Client: My target is 40S ribosomal protein S12 from Piroplasmida: MAEDGSPEVINYMDEDEHVTDLSTAIQKVLLFSLSHGGLVRGLHEVAKALDSKTAQVCFLSKGCSEPAYVKLVQALCKEHSIPLIETDVDSKTLGQWSGLCKYDIEGKPRKIVGATSVAVKDFGEESEALVFLQKHISKLKK

My starting nanobody is: DVQLQESGGGLVQAGGSLRLSCAASGSLTSMFFVGWWRQAPGKEREFVARINIIGDIDLADSVKGRFTISIDSAENTLALQMNRLKPEDTAVYYCFATWGRTYWGQGTQVTVSS

In silico complex, binder last:
């Protein structure tokens, strides 16, 4: 509620961070899905996963680099009742979170390929991020 | 873990009706998807119907107009009402629920005689 005016001291002893926003939840969900082999990347491959009903959720960057493709993804998700999450995360960041990049010896990302959309076939592990995402999607109920 | 138990399978004449039920140990309305797949002998599993977490329903083209899927949230059961059954509907029907991963029931046999 009210807080004092003292500078906040950040404790770095525990690196496990709670999921407090949608972007963090998306990033962690993509990490777990990728690690488990359940993440679909690429324009054609995403469309196939949506059309075949093998995707459980689809993420779409609101950055409009391919309007016809965006409309296709939206239509496929609606047709097959696949939850579609349109995020403020740009396509370059979404690509990076989806493993569409290489990392140099210093750990910096290189050769980042943007992703307008990604689809999840398998979330891998249950996680705080997945619970956050589930609650977000549930609020879309009519 | 979600545990699923199907019931209601059996033998029925073509043109008849059958109602499958699936009881779950976890809340069905909290799952990303709940639904039914089926598998005839020697064939791959075939999608039948599902409800997503928002409540949207998706039905395979082969069953549209004949099958209805619903959740009874009070009983926490998933139902598949199958009308105007055809011999082609003969299969083992599997209930499924998706949360983190997909959980399957043991299956219930539906046989439609001509």
């Amino acid at each position: 509620m009210a807080e004092d005016g003292s500078p906040e001291v950040i404790n770095y002893m525990d690196e496990d961070e709670h999921v407090t926003d949608l972007s963090t939840a998306i990033q962690k969900v993509l990490l777990f899905s990728l690690s488990h082999g359940g993440l679909v990347r690429g324009l054609h491959e995403v469309a196939k996963a949506l059309d075949s009903k093998t995707a459980q959720v689809c993420f779409l960057s609101k950055g409009c680099s391919e309007p016809a493709y965006v409309k296709l993804v939206q239509a496929l998700c609606k047709e097959h009742s696949i939850p579609l999450i349109e995020t403020d995360v740009d396509s370059k960041t979404l690509g990076q979170w989806s493993g569409l990049c290489k990392y140099d010896i210093e750990g910096k990302p290189r050769k980042i390929v943007g992703a307008t959309s990604v689809a999840v076939k398998d979330f891998g592990e249950e996680s705080e991020a997945l619970v956050f995402l589930q609650k977000h999607i549930s609020k879309l109920k009519k | 873990d979600v545990q699923l138990q199907e019931s209601g399978g059996g033998l029925v004449q073509a043109g008849g009706s059958l109602r499958l039920s699936c009881a779950a140990s976890g809340s069905l309305t909290s799952m990303f998807f709940v639904g039914w797949w089926r598998q005839a002998p020697g064939k791959e599993r075939e999608f039948v119907a599902r409800i997503n977490i928002i409540g949207d329903i998706d039905l395979a083209d082969s069953v549209k107009g004949r099958f209805t899927i619903s959740i009874d949230s009070a009983e926490n059961t998933l139902a598949l009402q199958m009308n105007r059954l055809k011999p082609e509907d003969t299969a083992v029907y599997y209930c499924f629920a998706t949360w983190g991963r997909t959980y399957w029931g043991q299956g219930t046999q539906v046989t439609v005689s001509s």

How does it sit?

Consultant: All structures and outcomes here are computed, not measured. Numbering runs sequentially along each chain, without an antibody scheme. The binder's Phe32, Ile53, Ile54 and Trp99 cover a largely helical target surface that includes Leu130, Gln134 and Ile137. Nearby, binder Arg50 hydrogen-bonds to the backbone of target Lys53 and His80, and binder Asp58 forms a salt bridge with that lysine.

Client: Call the best design so far the incumbent; every mutation is made on it. Where does Arg50 to Asp, Ile53 to Arg and Gly100 to Val land?

Consultant: Below it, by prediction. The mutant cannot be placed reliably. Losing Arg50's hydrogen bonds could matter, as could putting a charge where Ile53 meets target Gln134 and Ile137, but the effects are inseparable.

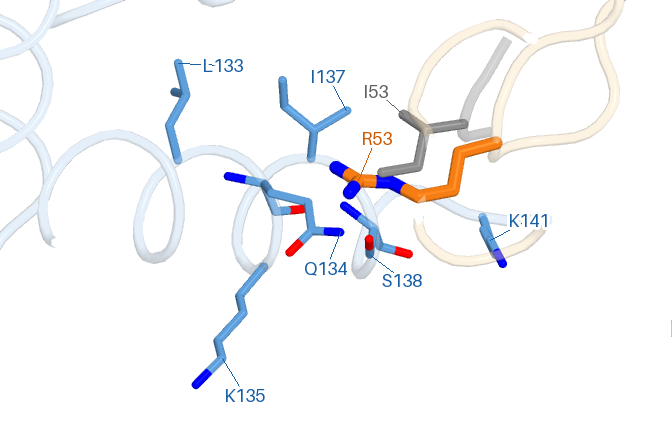
Ile53 to Arg, overlaid on the earlier pose near target Gln134 and Ile137, with the old side chain gray, the new orange and target residues blue. Throughout, dashed lines are the polar contacts of just the one model drawn; the text goes by what most predictions agree on, which may be fewer bonds.

Client: Would Ser30 to His, Phe33 to Gly and Trp99 to Met bind weaker or stronger?

Consultant: Much stronger, the prediction says, so this becomes the incumbent. His30 keeps the backbone hydrogen bond to target Gln134. Gly33 nearly abandons target Gln56, and Met99 retains target Glu126, Leu130 and Gln134 but loses Val131 and a hydrogen bond. Binder Trp37, Ile54 and Thr98 gain contacts, so shedding bulk may improve the seating, though no single mutation can take credit.

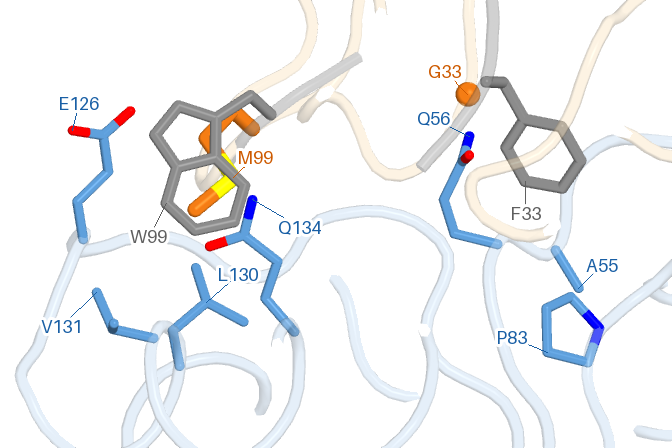
Trp99 to Met and Phe33 to Gly, with target Gln56, Glu126, Leu130 and Gln134.

Client: Is Gly33 to His an upgrade?

Consultant: No, it's a predicted sideways move, and the incumbent stays. Glycine only grazes target Gln56, whereas histidine rests against it and hydrogen-bonds to its backbone. Losses elsewhere, including binder Gly100's backbone bond to target Gly124, may cancel that gain.

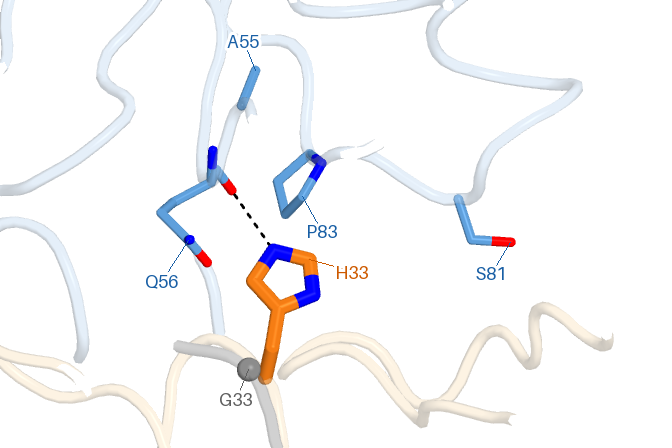
Gly33 to His beside target Ala55 and Gln56.

Client: Would Asp56 to Ser outcompete the incumbent?

Consultant: No, it is expected to lose. Either side chain merely brushes target Ser81. Binder Ile54 slips off target Pro83, but otherwise the contacts explain little.

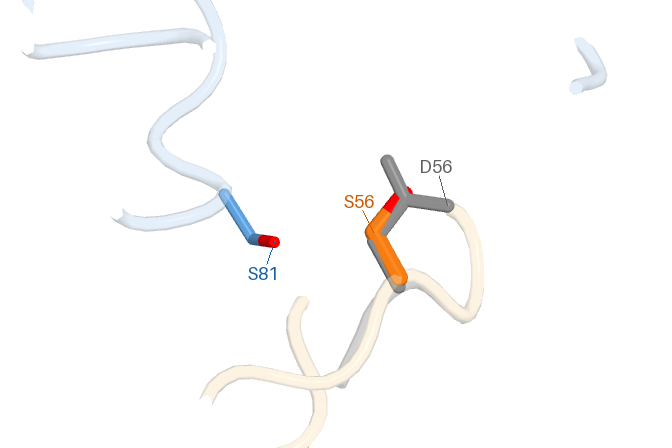
Asp56 to Ser near target Ser81.

Client: Where does Phe32 to Leu, Gly33 to His and Ile53 to Gln land?

Consultant: Far below the incumbent in the modelling, with no dependable placement. His33 alone is tolerated, so suspicion falls on the other two. Phe32 and Ile53 both cover target Gln134 and Ile137, and a smaller leucine plus a polar glutamine may weaken that hydrophobic cover.

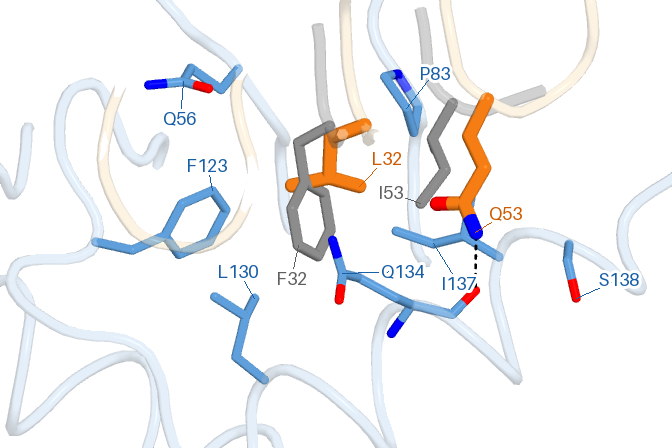
Phe32 to Leu and Ile53 to Gln, with target Phe123, Leu130, Gln134 and Ile137.

Client: Weaker or stronger with Thr29 to Val, Thr98 to Ile and Arg101 to Ser?

Consultant: Much weaker, as predicted. Position 29 has little contact either way. Ile98 still meets target Gln56 and Phe123 but lacks threonine's hydroxyl and its hydrogen bond to Gln56. Binder positions 100 and 101 both lose backbone bonds to target Gly124, suggesting a loosened CDR3 loop.

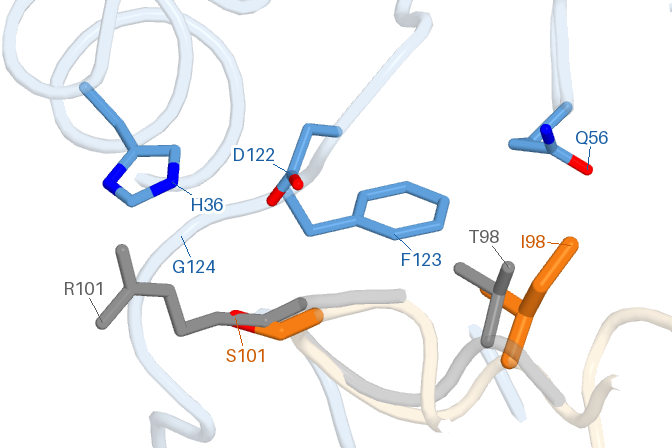
Thr98 to Ile and Arg101 to Ser, with target Gln56, Phe123 and Gly124.

Client: Is Gly33 to Asn, Gly55 to Tyr and Tyr103 to Met an upgrade?

Consultant: No, it's a large predicted downgrade. Asn33 gains a hydrogen bond to target Gln56, but Tyr55 and Met103 make no lasting contact, and binder Trp37, Ile54 and Asp58 each lose one. Perhaps replacing flexible Gly55 distorts CDR2, though it isn't isolated.

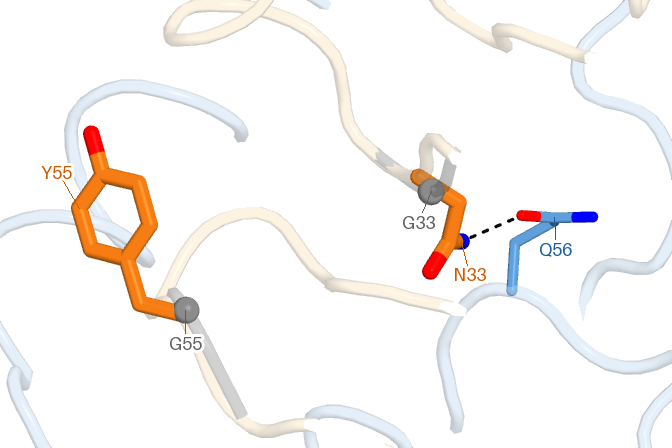
Gly33 to Asn and Gly55 to Tyr, with target Gln56.

Client: Would Gly33 to Ser, Gly55 to Asp and Arg101 to Trp outcompete the incumbent?

Consultant: No, the prediction has it losing. Each adds something on the target: Ser33 a hydrogen bond to Gln56, Asp55 a salt bridge with Lys141, and Trp101 contact with His36. Yet binder Ile54 leaves target Pro83, and binder Gly100 loses its bond to target Gly124. New contacts need not mean a better fit.

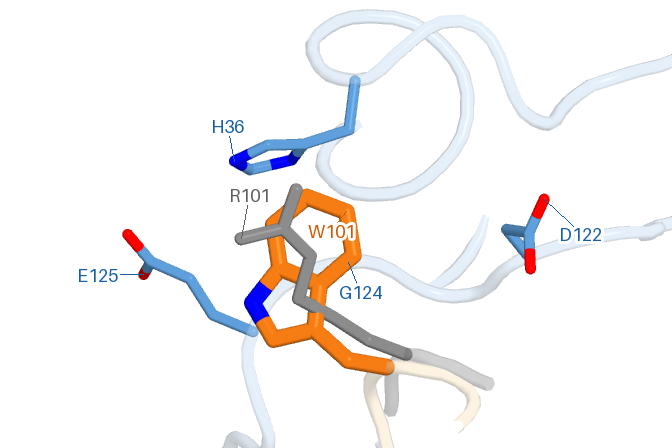
Arg101 to Trp near target His36 and Gly124.

Client: Where does Ile53 to Tyr with Asp58 to Gln land?

Consultant: Far below, by prediction, and its position on the target is uncertain. Tyrosine may be too bulky for isoleucine's place against target Gln134 and Ile137, while neutral glutamine cannot keep the salt bridge to target Lys53. Either could be responsible.

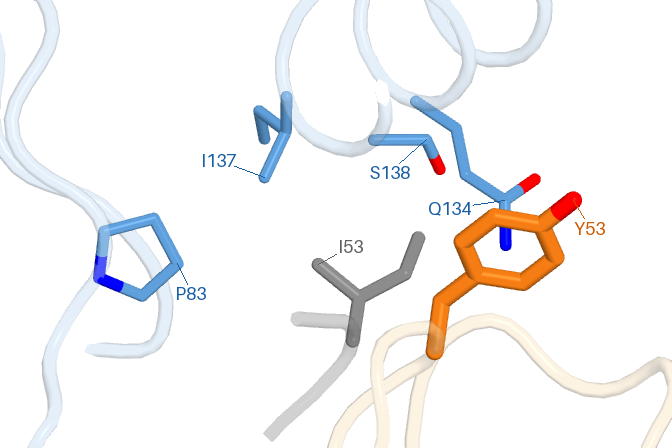
Ile53 to Tyr, with target Pro83, Gln134 and Ile137.

Client: Would Ile53 to Val alone bind weaker or stronger?

Consultant: Weaker, the modelling suggests. Valine still reaches target Gln134 and Ile137 and adds Ser138, although binder Gly100 loses its bond to target Gly124. The contacts give no clear cause; isoleucine's extra carbon may fill the space better.

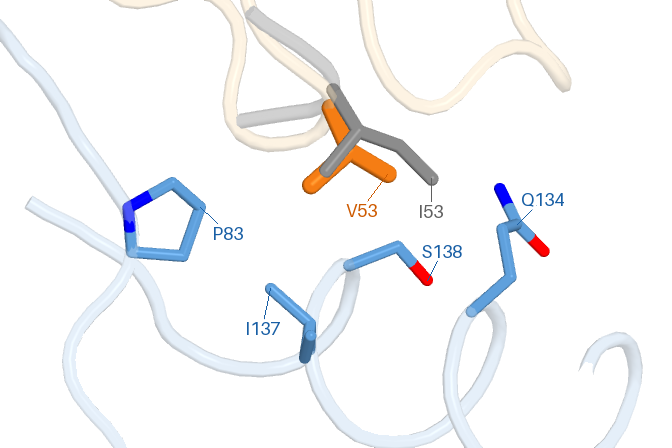
Ile53 to Val against target Gln134, Ile137 and Ser138.

Client: Is Phe32 to Leu, Asp56 to Glu and Leu59 to Phe an upgrade?

Consultant: No, a computed downgrade. Leu32 keeps target Phe123, Leu130 and Gln134 but falls short of Ile137. Glu56 stays peripheral. Phe59 gains a backbone bond to target Lys53, while binder Arg50 and Ile57 lose bonds to target His80 and Ser81, respectively. Both parts of the interface may suffer.

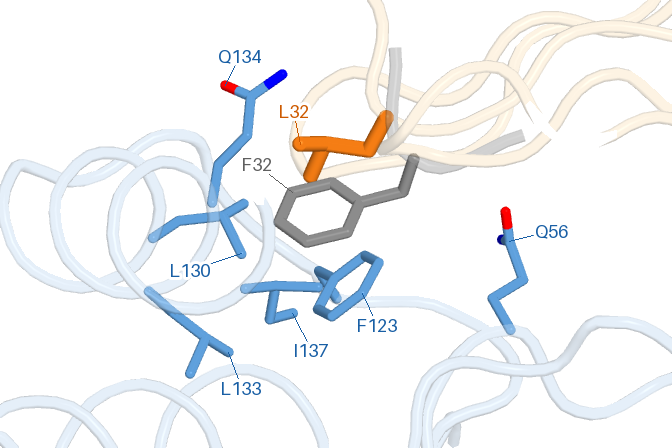
Phe32 to Leu among target Phe123, Leu130, Gln134 and Ile137.

Client: Would Asp58 to Tyr with Met99 to Tyr outcompete the incumbent?

Consultant: No, it would be expected to lose. Tyr58 reaches target Glu79 and hydrogen-bonds to target His80, but sacrifices the salt bridge. Tyr99 meets the same residues as methionine, while its neighbours Thr98 and Arg101 lose contacts. The missing charge is one plausible cause.

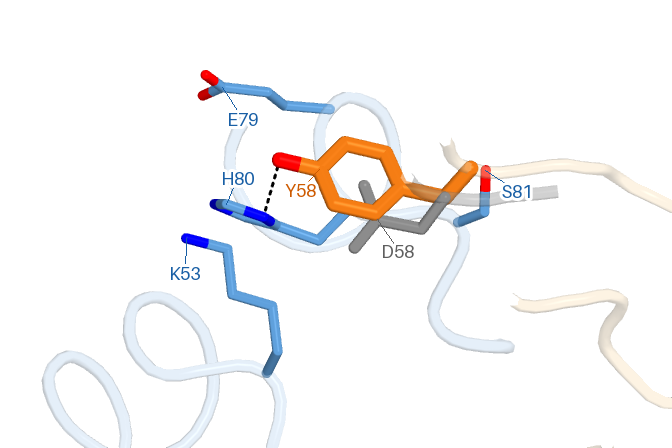
Asp58 to Tyr beside target Lys53, Glu79 and His80.

Client: Where does Gly33 to His with Gly100 to Ala land?

Consultant: Above the incumbent, by prediction, and it takes over. His33 again engages target Gln56. Ala100 keeps glycine's backbone bonds to target Phe123 and Gly124 and adds contact with target Glu125 and Glu126. Since His33 alone is neutral, alanine probably makes the difference, perhaps by steadying the loop, though it may need the histidine.

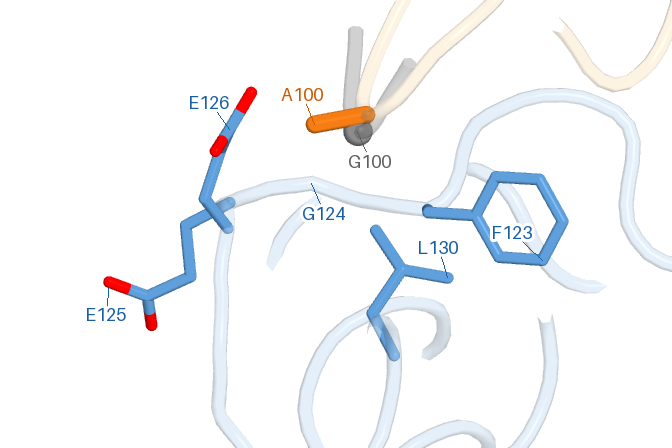
Gly100 to Ala along target Phe123, Gly124, Glu125 and Glu126.

Client: Weaker or stronger with Met99 to Trp?

Consultant: Stronger, as modelled, making it the new incumbent. In this background methionine reaches only target Gln134, whereas tryptophan's broad ring also spans target Glu126, Leu130 and Val131. This restores the starting residue: a mutation within a successful group need not be worth keeping.

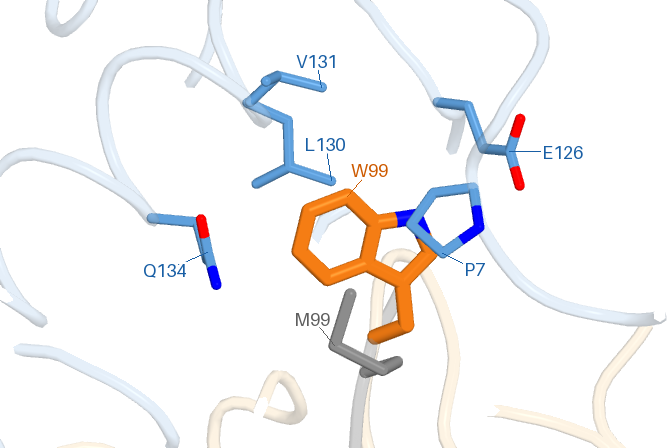
Met99 to Trp against target Glu126, Leu130, Val131 and Gln134.

Client: Is Arg50 to Thr an upgrade?

Consultant: No, it's a steep predicted downgrade. Arginine lies against target Lys53 and hydrogen-bonds to the backbone of both Lys53 and His80. Threonine holds no contact, presumably because it is too short.

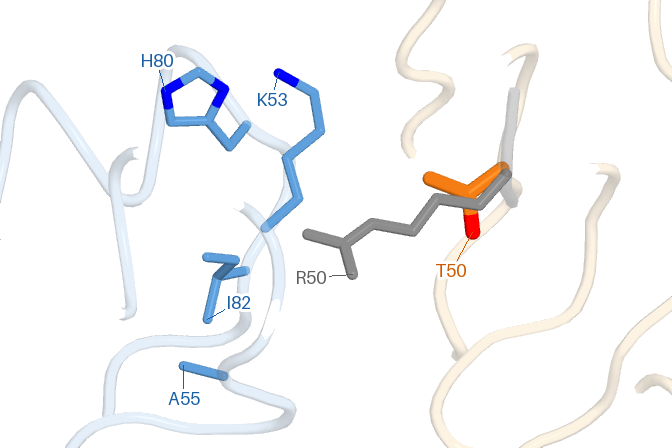
Arg50 to Thr near target Lys53 and His80.

Client: Would Ile53 to Val, Ile54 to Phe and Asp56 to Glu outcompete the incumbent?

Consultant: No, it is predicted to lose heavily. Val53 only skims the target helix, and Phe54 trades target Lys141 for Pro83. Glu56 forms a salt bridge with that lysine, but binder Ile57 loses its backbone bond to target Ser81. Valine is already unfavorable alone, and the others may compound it.

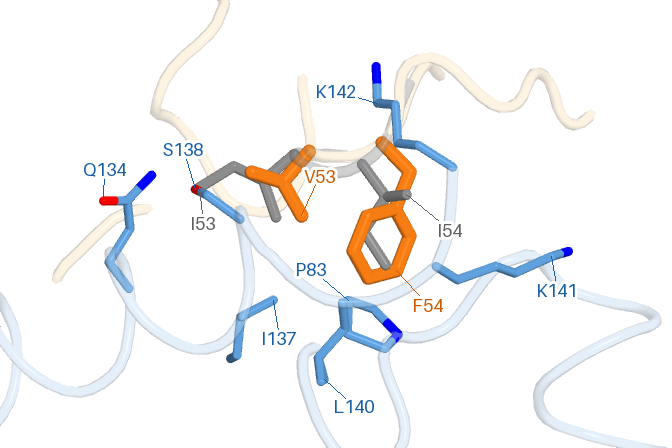
Ile54 to Phe and Ile53 to Val, with target Pro83, Ile137, Leu140 and Lys141.

Client: Which design comes out best?

Consultant: The one carrying His30, His33 and Ala100, with Trp99 restored. It is predicted to bind far better than the start, with a confidently modelled interface: DVQLQESGGGLVQAGGSLRLSCAASGSLTHMFHVGWWRQAPGKEREFVARINIIGDIDLADSVKGRFTISIDSAENTLALQMNRLKPEDTAVYYCFATWARTYWGQGTQVTVSS

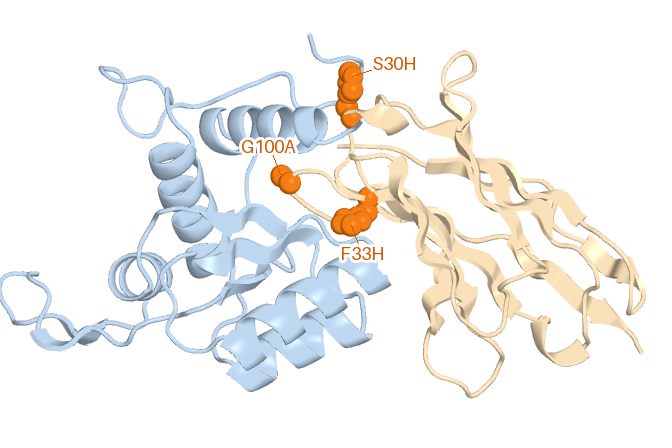
The whole final complex, with the target pale blue, the binder pale orange and side chains differing from the start as orange spheres.

Client: So what does this target want?

Consultant: The predictions favor close-fitting hydrophobic side chains over the target surface from Leu130 to Leu140: aromatic Phe32 and Trp99, and isoleucines at binder positions 53 and 54. Beside that, they favor polar anchors: long Arg50 reaching the backbone of target Lys53 and His80, and acidic Asp58 pairing with that lysine. Small Ala100 suits the backbone pairing with target Phe123 and Gly124, while binder His33 and Thr98 cover target Gln56.

They argue against shortening Arg50, trimming Ile53 or swapping Asp56 for serine. Less certainly, because the mutations come in groups, avoid bulky or polar residues at binder position 53, shrinking Phe32, replacing Gly55 or Arg101, and removing Asp58's charge.